Biochemist: Which surface of the target, a toxin, does this nanobody cover? Here are the sequences.

Target: MLDGNDPMAHPRIHERHPEIEDGDVLAAWRSALLSASRMDGAGSWITVGVDGRGRLLEMVSVRNRGGRWLVYHAMTPPSRKTMNELKPAGRKP

Starting binder: QLQLVESGGGLVQAGGSMRLSCAASRNADYYYTGWHRQAPGKQRELVAKIYNGSTDYADSVKGRFTISRDNTKNTVYLQMNSLKVEDTAVYYCAAIPRSGTDLYWGQGTQVTVSS

The predicted pose of the binder on its target:
């Protein structure tokens, strides 16, 4: 299994979020802090990483047929919902 | 509100060792703590992290650097051994407290490795 390859960033990310370039997505992916499967039947994953400018990005991705990741959503800063969902279960009593 | 202050940087010969410290301004339980670095003309990159009791390292420092945390001193450390010239950078600590969702950064401390 290889995954040394960078993800693909969907063009709509920059269209909707002009402050995010493909290179920022790549950098944040390589510096991922947290990730989890969304359990949504589509096989999507949510990831939070730090880009090369020090911004925290949330990214949503799916694995394509060739085994490469496609990031189809990204935003900065991450939503509070995303951050709370990614925190360890030890937060809960 | 949370302030992080790095210390321990300076000049060191290649092959040498150095320990960085990151002190927090208040007691906090952290979901994430980590060290990042930025060399001149390069993007900031992850070096080492602790989350949920687990540690992880960039491949370039694995086996040479160790991250640790002293909860009684509210301080996170980066022990750097077998330093190389390419480790020269400004080192930043970062943290996300469990009480919030924001990522906080320190001001950075310069590490210069001379050959």
């Amino acid at each position: 299994m290889l995954d040394g390859n960078d993800p693909m960033a969907h063009p709509r990310i920059h269209e909707r979020h002009p402050e995010i370039e493909d290179g920022d997505v790549l950098a944040a992916w390589r510096s991922a802090l947290l990730s989890a499967s969304r359990m949504d039947g589509a096989g999507s994953w949510i990831t939070v990483g730090v880009d090369g400018r020090g911004r925290l990005l949330e990214m949503v991705s799916v694995r394509n047929r060739g085994g490469r990741w496609l990031v189809y959503h990204a935003m900065t800063p991450p939503s509070r919902k995303t951050m709370n969902e990614l925190k360890p279960a030890g937060r809960k009593p | 509100q949370l302030q992080l202050v790095e210390s321990g940087g300076g000049l060191v010969q290649a092959g040498g060792s150095m320990r960085l410290s990151c002190a927090a301004s208040r007691n906090a339980d952290y979901y994430y703590t980590g060290w990042h670095r930025q060399a001149p003309g390069k993007q900031r990159e992850l070096v080492a992290k602790i989350y949920n009791g687990s540690t992880d390292y960039a491949d370039s420092v694995k086996g040479r650097f160790t991250i640790s945390r002293d909860n009684t001193k509210n301080t996170v450390y980066l022990q750097m051994n077998s330093l190389k010239v390419e480790d020269t950078a400004v080192y930043y600590c970062a943290a996300i407290p469990r009480s919030g969702t924001d990522l906080y950064w320190g001001q950075g401390t310069q590490v210069t490795v001379s050959s």

Structural biologist: It covers a largely hydrophobic patch formed by the target's strand residues Leu33, Leu34, Val50 and Leu56 and helical Met83, with Arg80, Lys87 and Pro88 alongside. Numbering is sequential along each chain and follows no antibody scheme. Nothing here is measured; every structure and outcome is predicted.

Biochemist: Does I96W undermine what the starting design, our baseline, does well?

Structural biologist: Yes, predicted binding falls sharply. Ile96 in the binder's CDR3 rests against the target's Met83, whereas the tryptophan variant has no reliable placement. The indole may be too bulky there. Isoleucine stays.

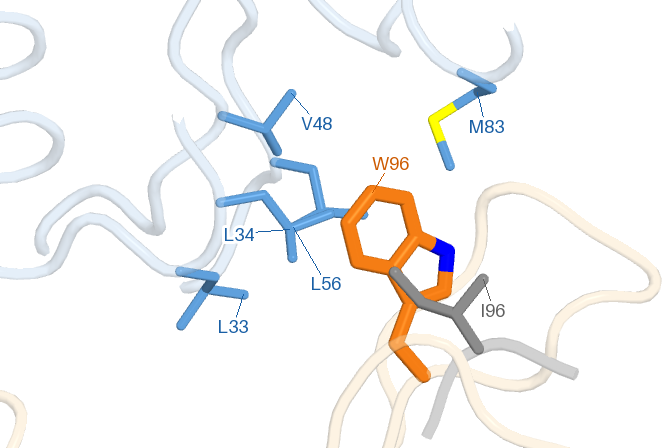
I96W near target Leu33, Leu34 and Met83, with the old side chain gray, the new one orange and target residues blue. Only one of the repeated predictions is pictured each time, with dashes for its possible hydrogen bonds; a bond that most other predictions lack is treated as absent in the text.

Biochemist: What would you anticipate from R98K?

Structural biologist: A predicted decline, so arginine stays. The binder's Arg98 hydrogen-bonds through its backbone to the target's Lys87. Lysine keeps that backbone and the charge, yet the docking becomes uncertain, so arginine's reach or shape may matter.

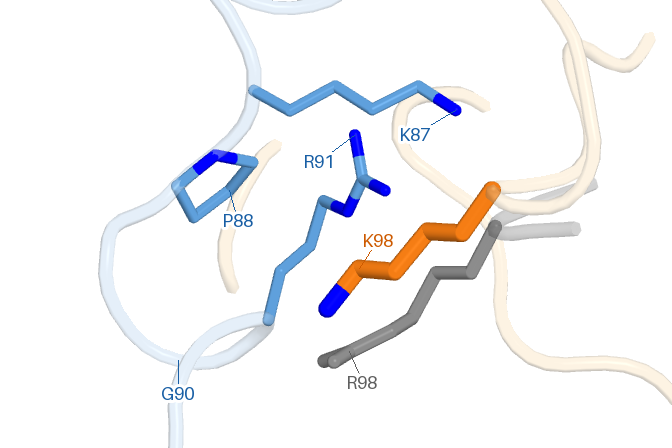
R98K laid onto the earlier pose, near target Lys87, Pro88 and Gly90.

Biochemist: Is binding lost with Y32L, P97D and T101F?

Structural biologist: No, it's predicted to be preserved. The binder's position 32 loses target Leu33, position 97 still makes no lasting contact, and Phe101 keeps target Arg80 but gives up Met83. The binder shifts, leaving target Pro88 while its Thr33 and Leu46 reach target Leu33 and Ser31. These changes may cancel out, and the baseline stands.

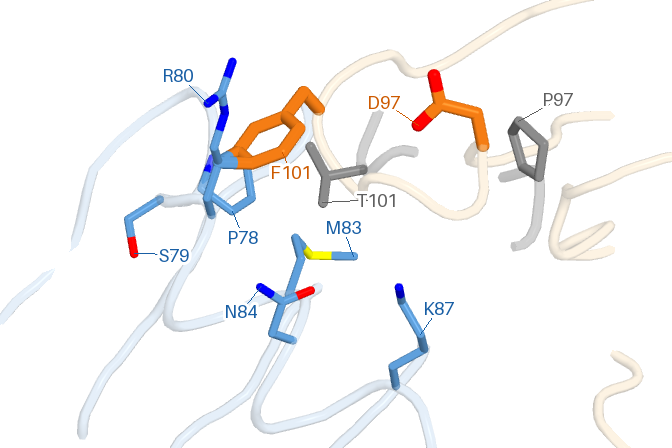
T101F and P97D near target Arg80, Met83 and Lys87.

Biochemist: Which way do Y31V, R98H and G100E shift affinity?

Structural biologist: Neither way; computed affinity is about the same. Val31 trades the target's Leu34 for Pro88 while keeping Lys87. His98 retains the backbone hydrogen bond to target Lys87, and Glu100 adds one where glycine had no stable contact. Binder Leu46 also engages target Ser31, but the extra contacts bring no clear benefit, and nothing is carried forward.

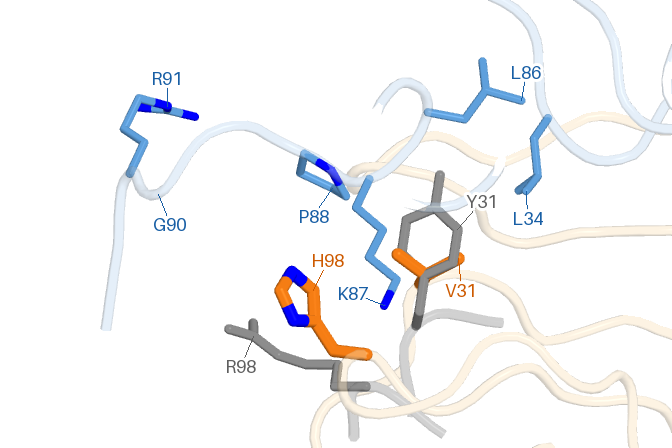
Y31V and R98H near target Leu34, Lys87 and Pro88.

Biochemist: Tell me if L103Y compromises binding.

Structural biologist: It does, severely, in the prediction. The binder's Leu103 lies against the target's Leu56, and with tyrosine no dependable complex emerges. A larger ring with a polar tip probably suits this greasy spot poorly, so leucine remains.

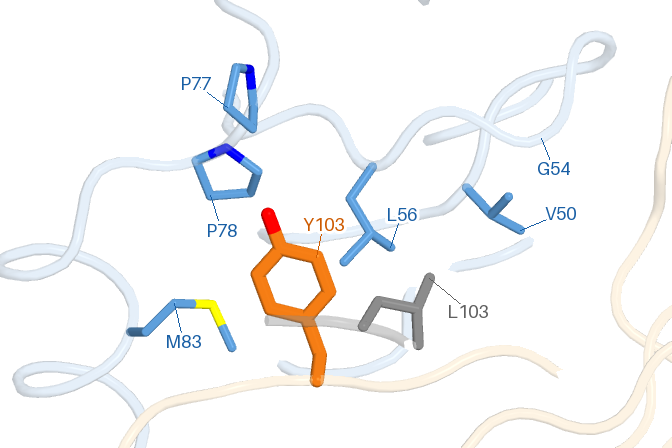
L103Y near target Val50, Leu56 and Met83.

Biochemist: Do Y51H, I96L and L103V undermine the baseline?

Structural biologist: Yes, modelled binding is far worse, and they are dropped. Binder Tyr51 has no lasting contact here, but Ile96 and Leu103 touch the target's Met83 and Leu56. Reshaping those hydrophobic contacts may be the cost, though the variant's position is uncertain and no substitution can be singled out.

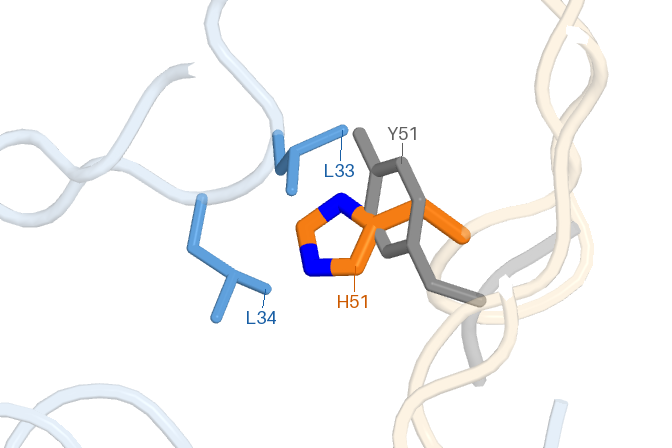
Y51H near target Leu33 and Leu34.

Biochemist: What outcome would you expect from Y31V, P97V and T101M?

Structural biologist: A predicted improvement. In a shifted pose, Val31 meets the target's Pro88 instead of Leu34 and Lys87, while Met101 spans target Met83 and Lys87, where threonine touched Arg80 and Met83. Position 97 still has no steady partner. Binder Leu46 gains packing and a backbone hydrogen bond with target Ser31, although binder Asn52 leaves Pro88. Flexible, nonpolar methionine plausibly suits the target's helix, but the credit belongs to the set, which becomes the baseline.

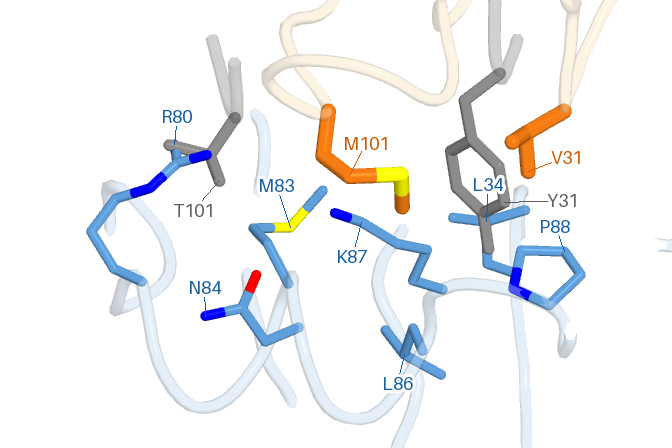
T101M and Y31V near target Met83, Lys87 and Pro88.

Biochemist: Is binding lost in the round with Y30N, K49L and L103Y?

Structural biologist: Yes, it's expected to decline steeply, and the binder can't be placed with confidence. Its Tyr30 has no stable contact to lose, but leucine cannot reproduce Lys49's hydrogen bond to the target's Ala32 backbone. L103Y, beside target Leu56, is already damaging alone in the starting design. The baseline holds.

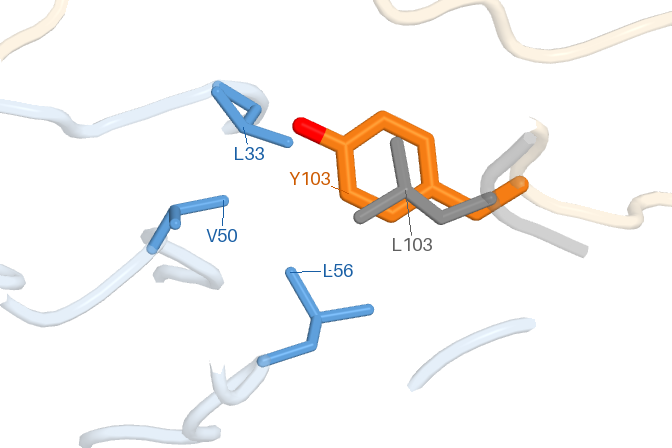
L103Y laid onto the earlier pose, near target Leu33, Val50 and Leu56.

Biochemist: Predict the direction in which Y51E moves affinity.

Structural biologist: Upward; predicted affinity rises. In this baseline, Tyr51 in CDR2 leans on the target's Leu34. Glutamate keeps that contact and adds a hydrogen bond to the backbone of target Ser35, so its carboxylate may help anchor the loop. The binder's Asn52 also regains target Pro88, and its Met101 reaches target Leu86. Glu51 joins the baseline.

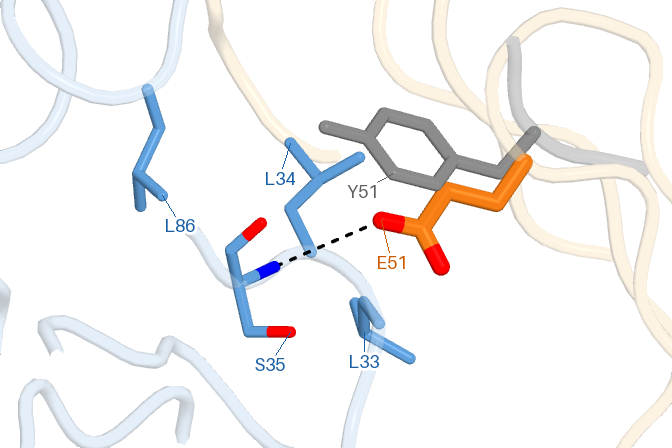
Y51E near target Leu34, Ser35 and Leu86.

Biochemist: Does N52W compromise binding?

Structural biologist: Yes, the computed loss is large. The binder's small, polar Asn52 sits against the target's Pro88, and tryptophan leaves no convincing arrangement. There may be too little room for its rings, and asparagine is retained.

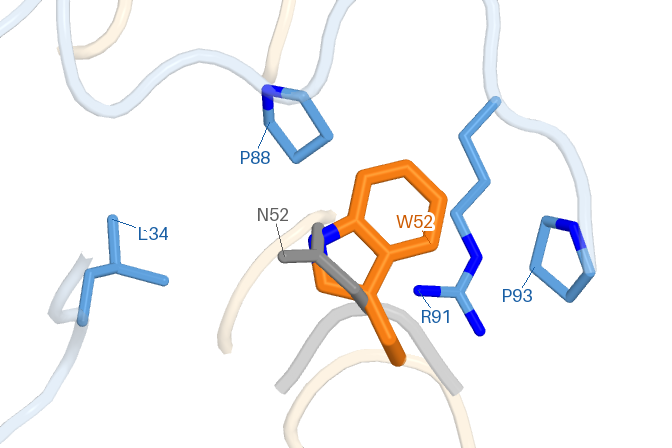
N52W near target Leu34, Pro88 and Arg91.

Biochemist: Does V31Y undermine what the baseline does well?

Structural biologist: Yes, badly, according to the prediction. Binder Val31 touches the target's Pro88, and restoring tyrosine makes the docking unreliable. The starting design accommodates tyrosine, so I infer that the intervening substitutions and shifted pose favor something smaller. Valine stays.

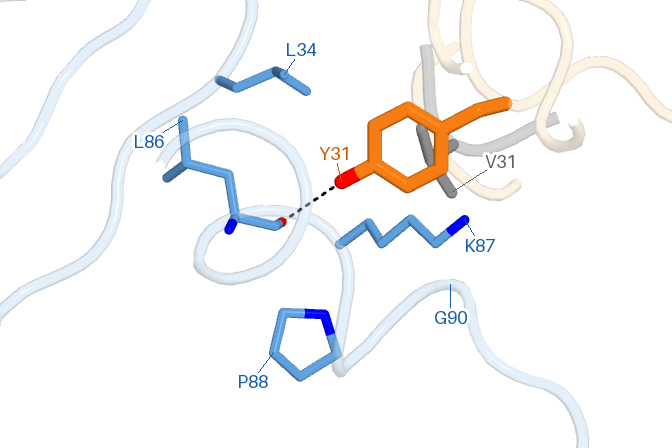
V31Y near target Leu34, Lys87 and Pro88.

Biochemist: What would you anticipate with K49L, E51Y and M101I?

Structural biologist: A large predicted decline. The pose moves, and Leu49 only grazes the target's Ala32 and Leu33, without lysine's hydrogen bond. Tyr51 bonds to the backbone of target Leu86 instead of Ser35. Ile101 keeps target Met83 but exchanges Leu86 and Lys87 for Arg80. Losing the polar anchors around the target's strand may contribute. None is kept.

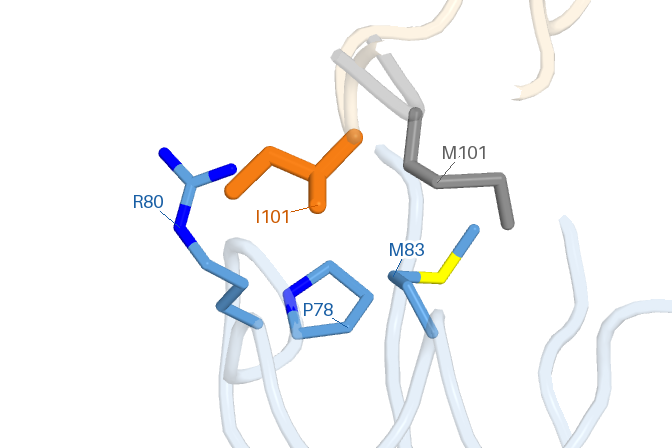
M101I near target Pro78, Arg80 and Met83, with the old binder laid onto the new pose.

Biochemist: Is binding lost with I96L, R98N and L103V?

Structural biologist: Yes, modelled binding drops heavily. The binder's position 96, by now against target Leu34, moves to Met83. Asn98 offers a backbone hydrogen bond to target Lys87, but loses arginine's packing on Lys87 and Gly90 and its bond to Pro88. Val103 holds target Leu56 but releases Leu33. Framework contacts with target Val50 and Gly52 vanish too, suggesting that CDR3 helps seat the whole binder. The baseline is unchanged.

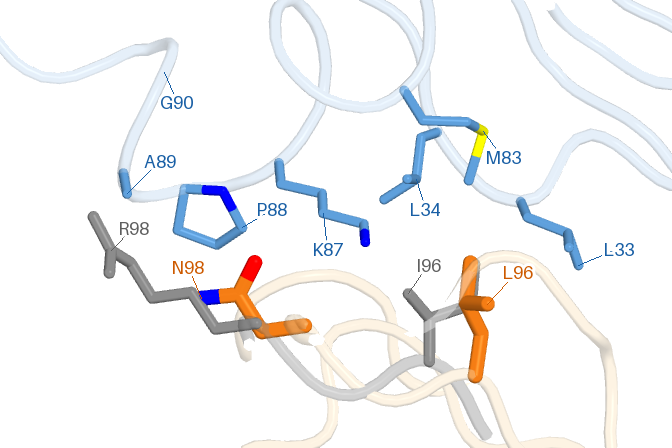
R98N and I96L near target Leu34, Met83 and Lys87.

Biochemist: In which direction do E51Y, R98Y and M101T take affinity?

Structural biologist: Far downward, by prediction, so they are discarded. Tyr51 again swaps its bond from target Ser35 to Leu86, and the shorter Thr101 gives up target Leu86 and Lys87 for Arg80. Tyr98 engages the target's Lys87, Pro88 and Arg91, but binder His36 and Arg44 lose target Val50 and Gly52. Contacts along the target's tail apparently can't repay those losses.

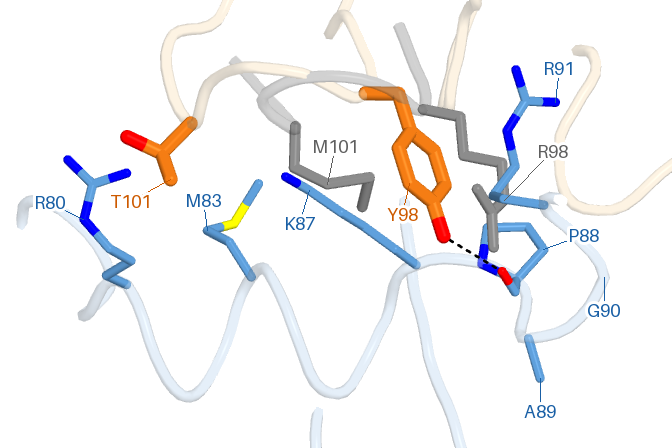
R98Y and M101T near target Arg80, Met83, Lys87 and Arg91.

Biochemist: Tell me whether N52S, R98Y and M101P compromise binding.

Structural biologist: They're predicted to compromise it greatly. Ser52 scarcely reaches the target's Pro88, Tyr98 lies along target Lys87 and Arg91 without arginine's bond to Pro88, and Pro101 retains only target Met83. Proline may also constrain CDR3, though the effects can't be separated. All three are set aside.

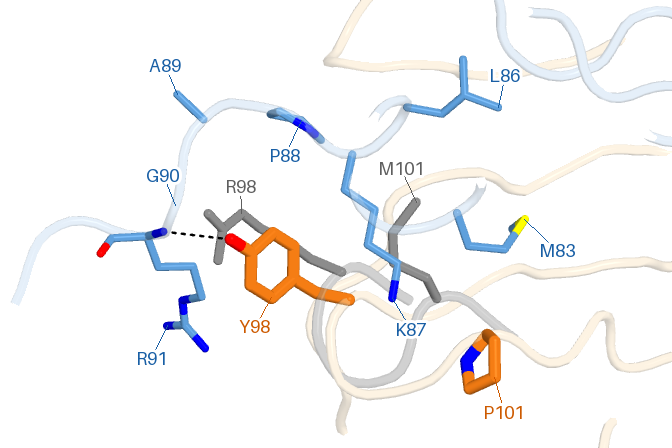
R98Y and M101P near target Met83, Lys87 and Arg91.

Biochemist: Would E51Y, R98W and M101T undermine the baseline?

Structural biologist: Yes, expected binding is much weaker, and the baseline stays. Tyr51 keeps a bond to target Ser35 this time, and Trp98 spreads over the target's Lys87, Pro88, Arg91 and Lys92. However, Thr101 touches only target Met83, and binder Arg44 loses its backbone bond with target Gly52. A broad aromatic contact evidently doesn't guarantee a better fit.

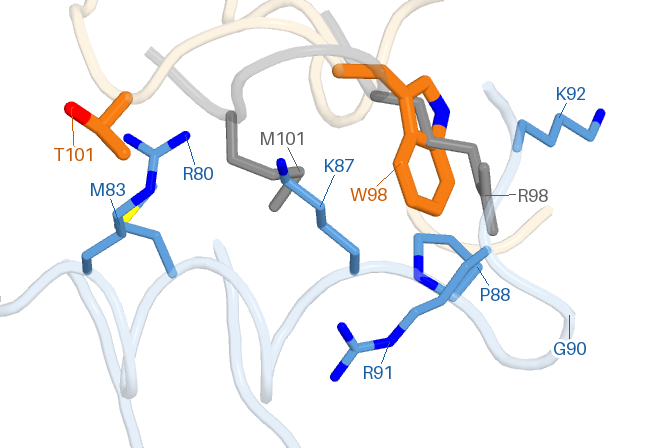
R98W and M101T near target Met83, Lys87, Arg91 and Lys92.

Biochemist: What do you expect from a round with Y32I, T33A and G100D?

Structural biologist: An improvement in predicted binding. Ile32 touches both Leu33 and Leu34 of the target, where tyrosine met only Leu33. The binder's position 33 has no lasting contact before or after. Asp100, unlike glycine, hydrogen-bonds through its backbone to target Arg80. Aliphatic packing on the leucines and an acid near arginine could both help, but neither is tested alone. Some contacts lapse, including binder Glu51 on target Leu34 and binder Asn52 on target Pro88. This becomes the baseline.

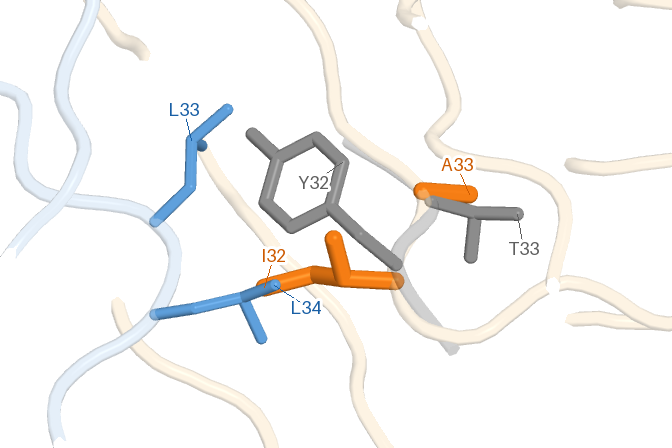
Y32I and T33A near target Leu33 and Leu34.

Biochemist: Is binding lost with R98W, M101T and D102E?

Structural biologist: Yes, computed binding falls a long way. Trp98 lies along the target's tail but lacks arginine's bond to the Pro88 backbone, while Thr101 still meets target Met83 and Lys87. Glu102 loses aspartate's salt bridge with target Arg80 despite having the same charge, which suggests that length matters. The binder's Ile32 and Ile96 also leave target Leu34. The set is rejected.

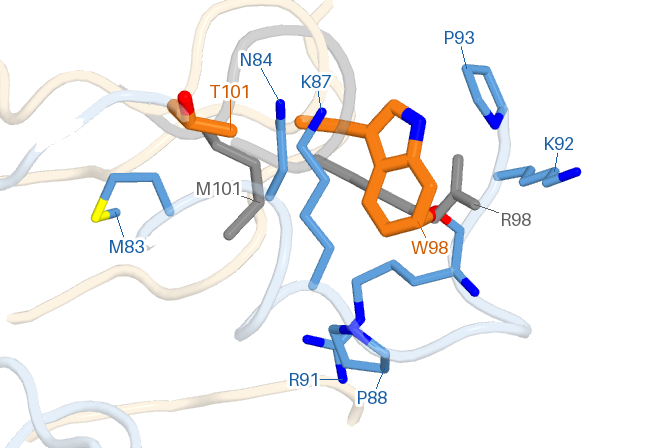
R98W and M101T near target Met83, Lys87, Pro88 and Arg91.

Biochemist: Tell me if M101N compromises binding.

Structural biologist: Yes, it's predicted to weaken. Asn101 still touches the target's Met83 and replaces packing on Lys87 with a hydrogen bond, while binder Val31 and Ile96 lose target Pro88 and Leu34. The polar bond seems a poor trade for methionine's long nonpolar chain, so methionine stays.

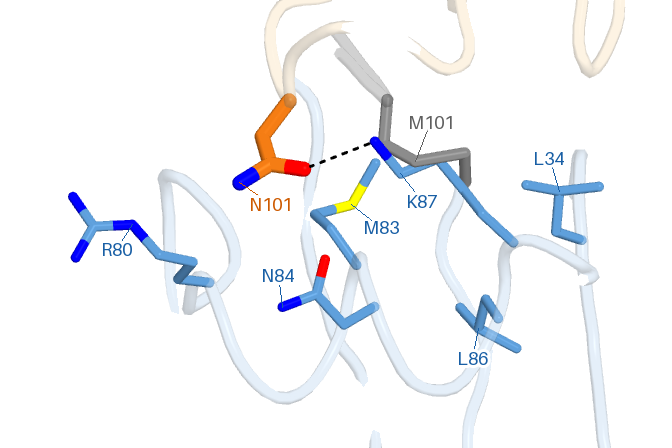
M101N near target Leu34, Met83 and Lys87.

Biochemist: Which design comes out best overall?

Structural biologist: The one carrying Y31V, Y32I, T33A, Y51E, P97V, G100D and T101M. It is predicted to bind far better than the start, with a confidently modelled interface.

Final binder: QLQLVESGGGLVQAGGSMRLSCAASRNADYVIAGWHRQAPGKQRELVAKIENGSTDYADSVKGRFTISRDNTKNTVYLQMNSLKVEDTAVYYCAAIVRSDMDLYWGQGTQVTVSS

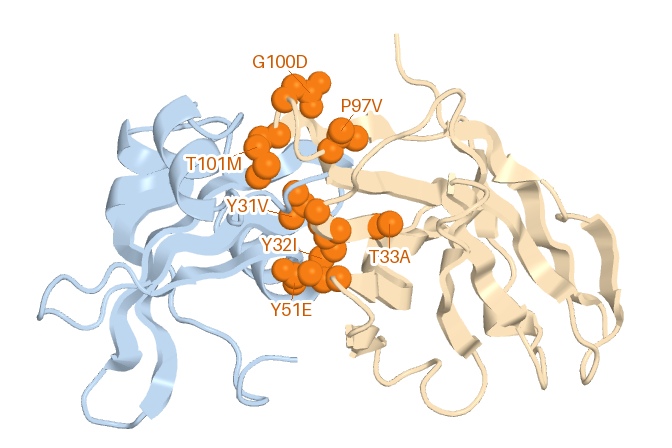
The whole final complex, with the target pale blue, the binder pale orange and side chains that differ from the start as orange spheres.

Biochemist: So what does this target want from a binder?

Structural biologist: The predictions favor moderately sized aliphatic side chains on its hydrophobic patch. The binder's Val31, Ile32 and Ile96 gather around target Leu34, its Leu103 meets target Leu56, and its flexible Met101 spans target Met83 and Lys87. Framework His36 and Trp105 cover target Val50.

Around that core they favor polar anchors: binder Lys49 and Arg98 bonding to the target's backbone at Ala32 and Pro88, and binder Asp100 and Asp102 at target Arg80. Glutamate is favored at binder position 51, although its contacts don't persist in the final model.

They disfavor tryptophan at binder positions 52 and 96, tyrosine at 103, and tyrosine at 31 once the pose has shifted. Lysine at 98 and asparagine at 101 also cost predicted binding. Tyrosine or tryptophan at 98 fares poorly too, though each appears only alongside the loss of Met101, so the blame can't be assigned.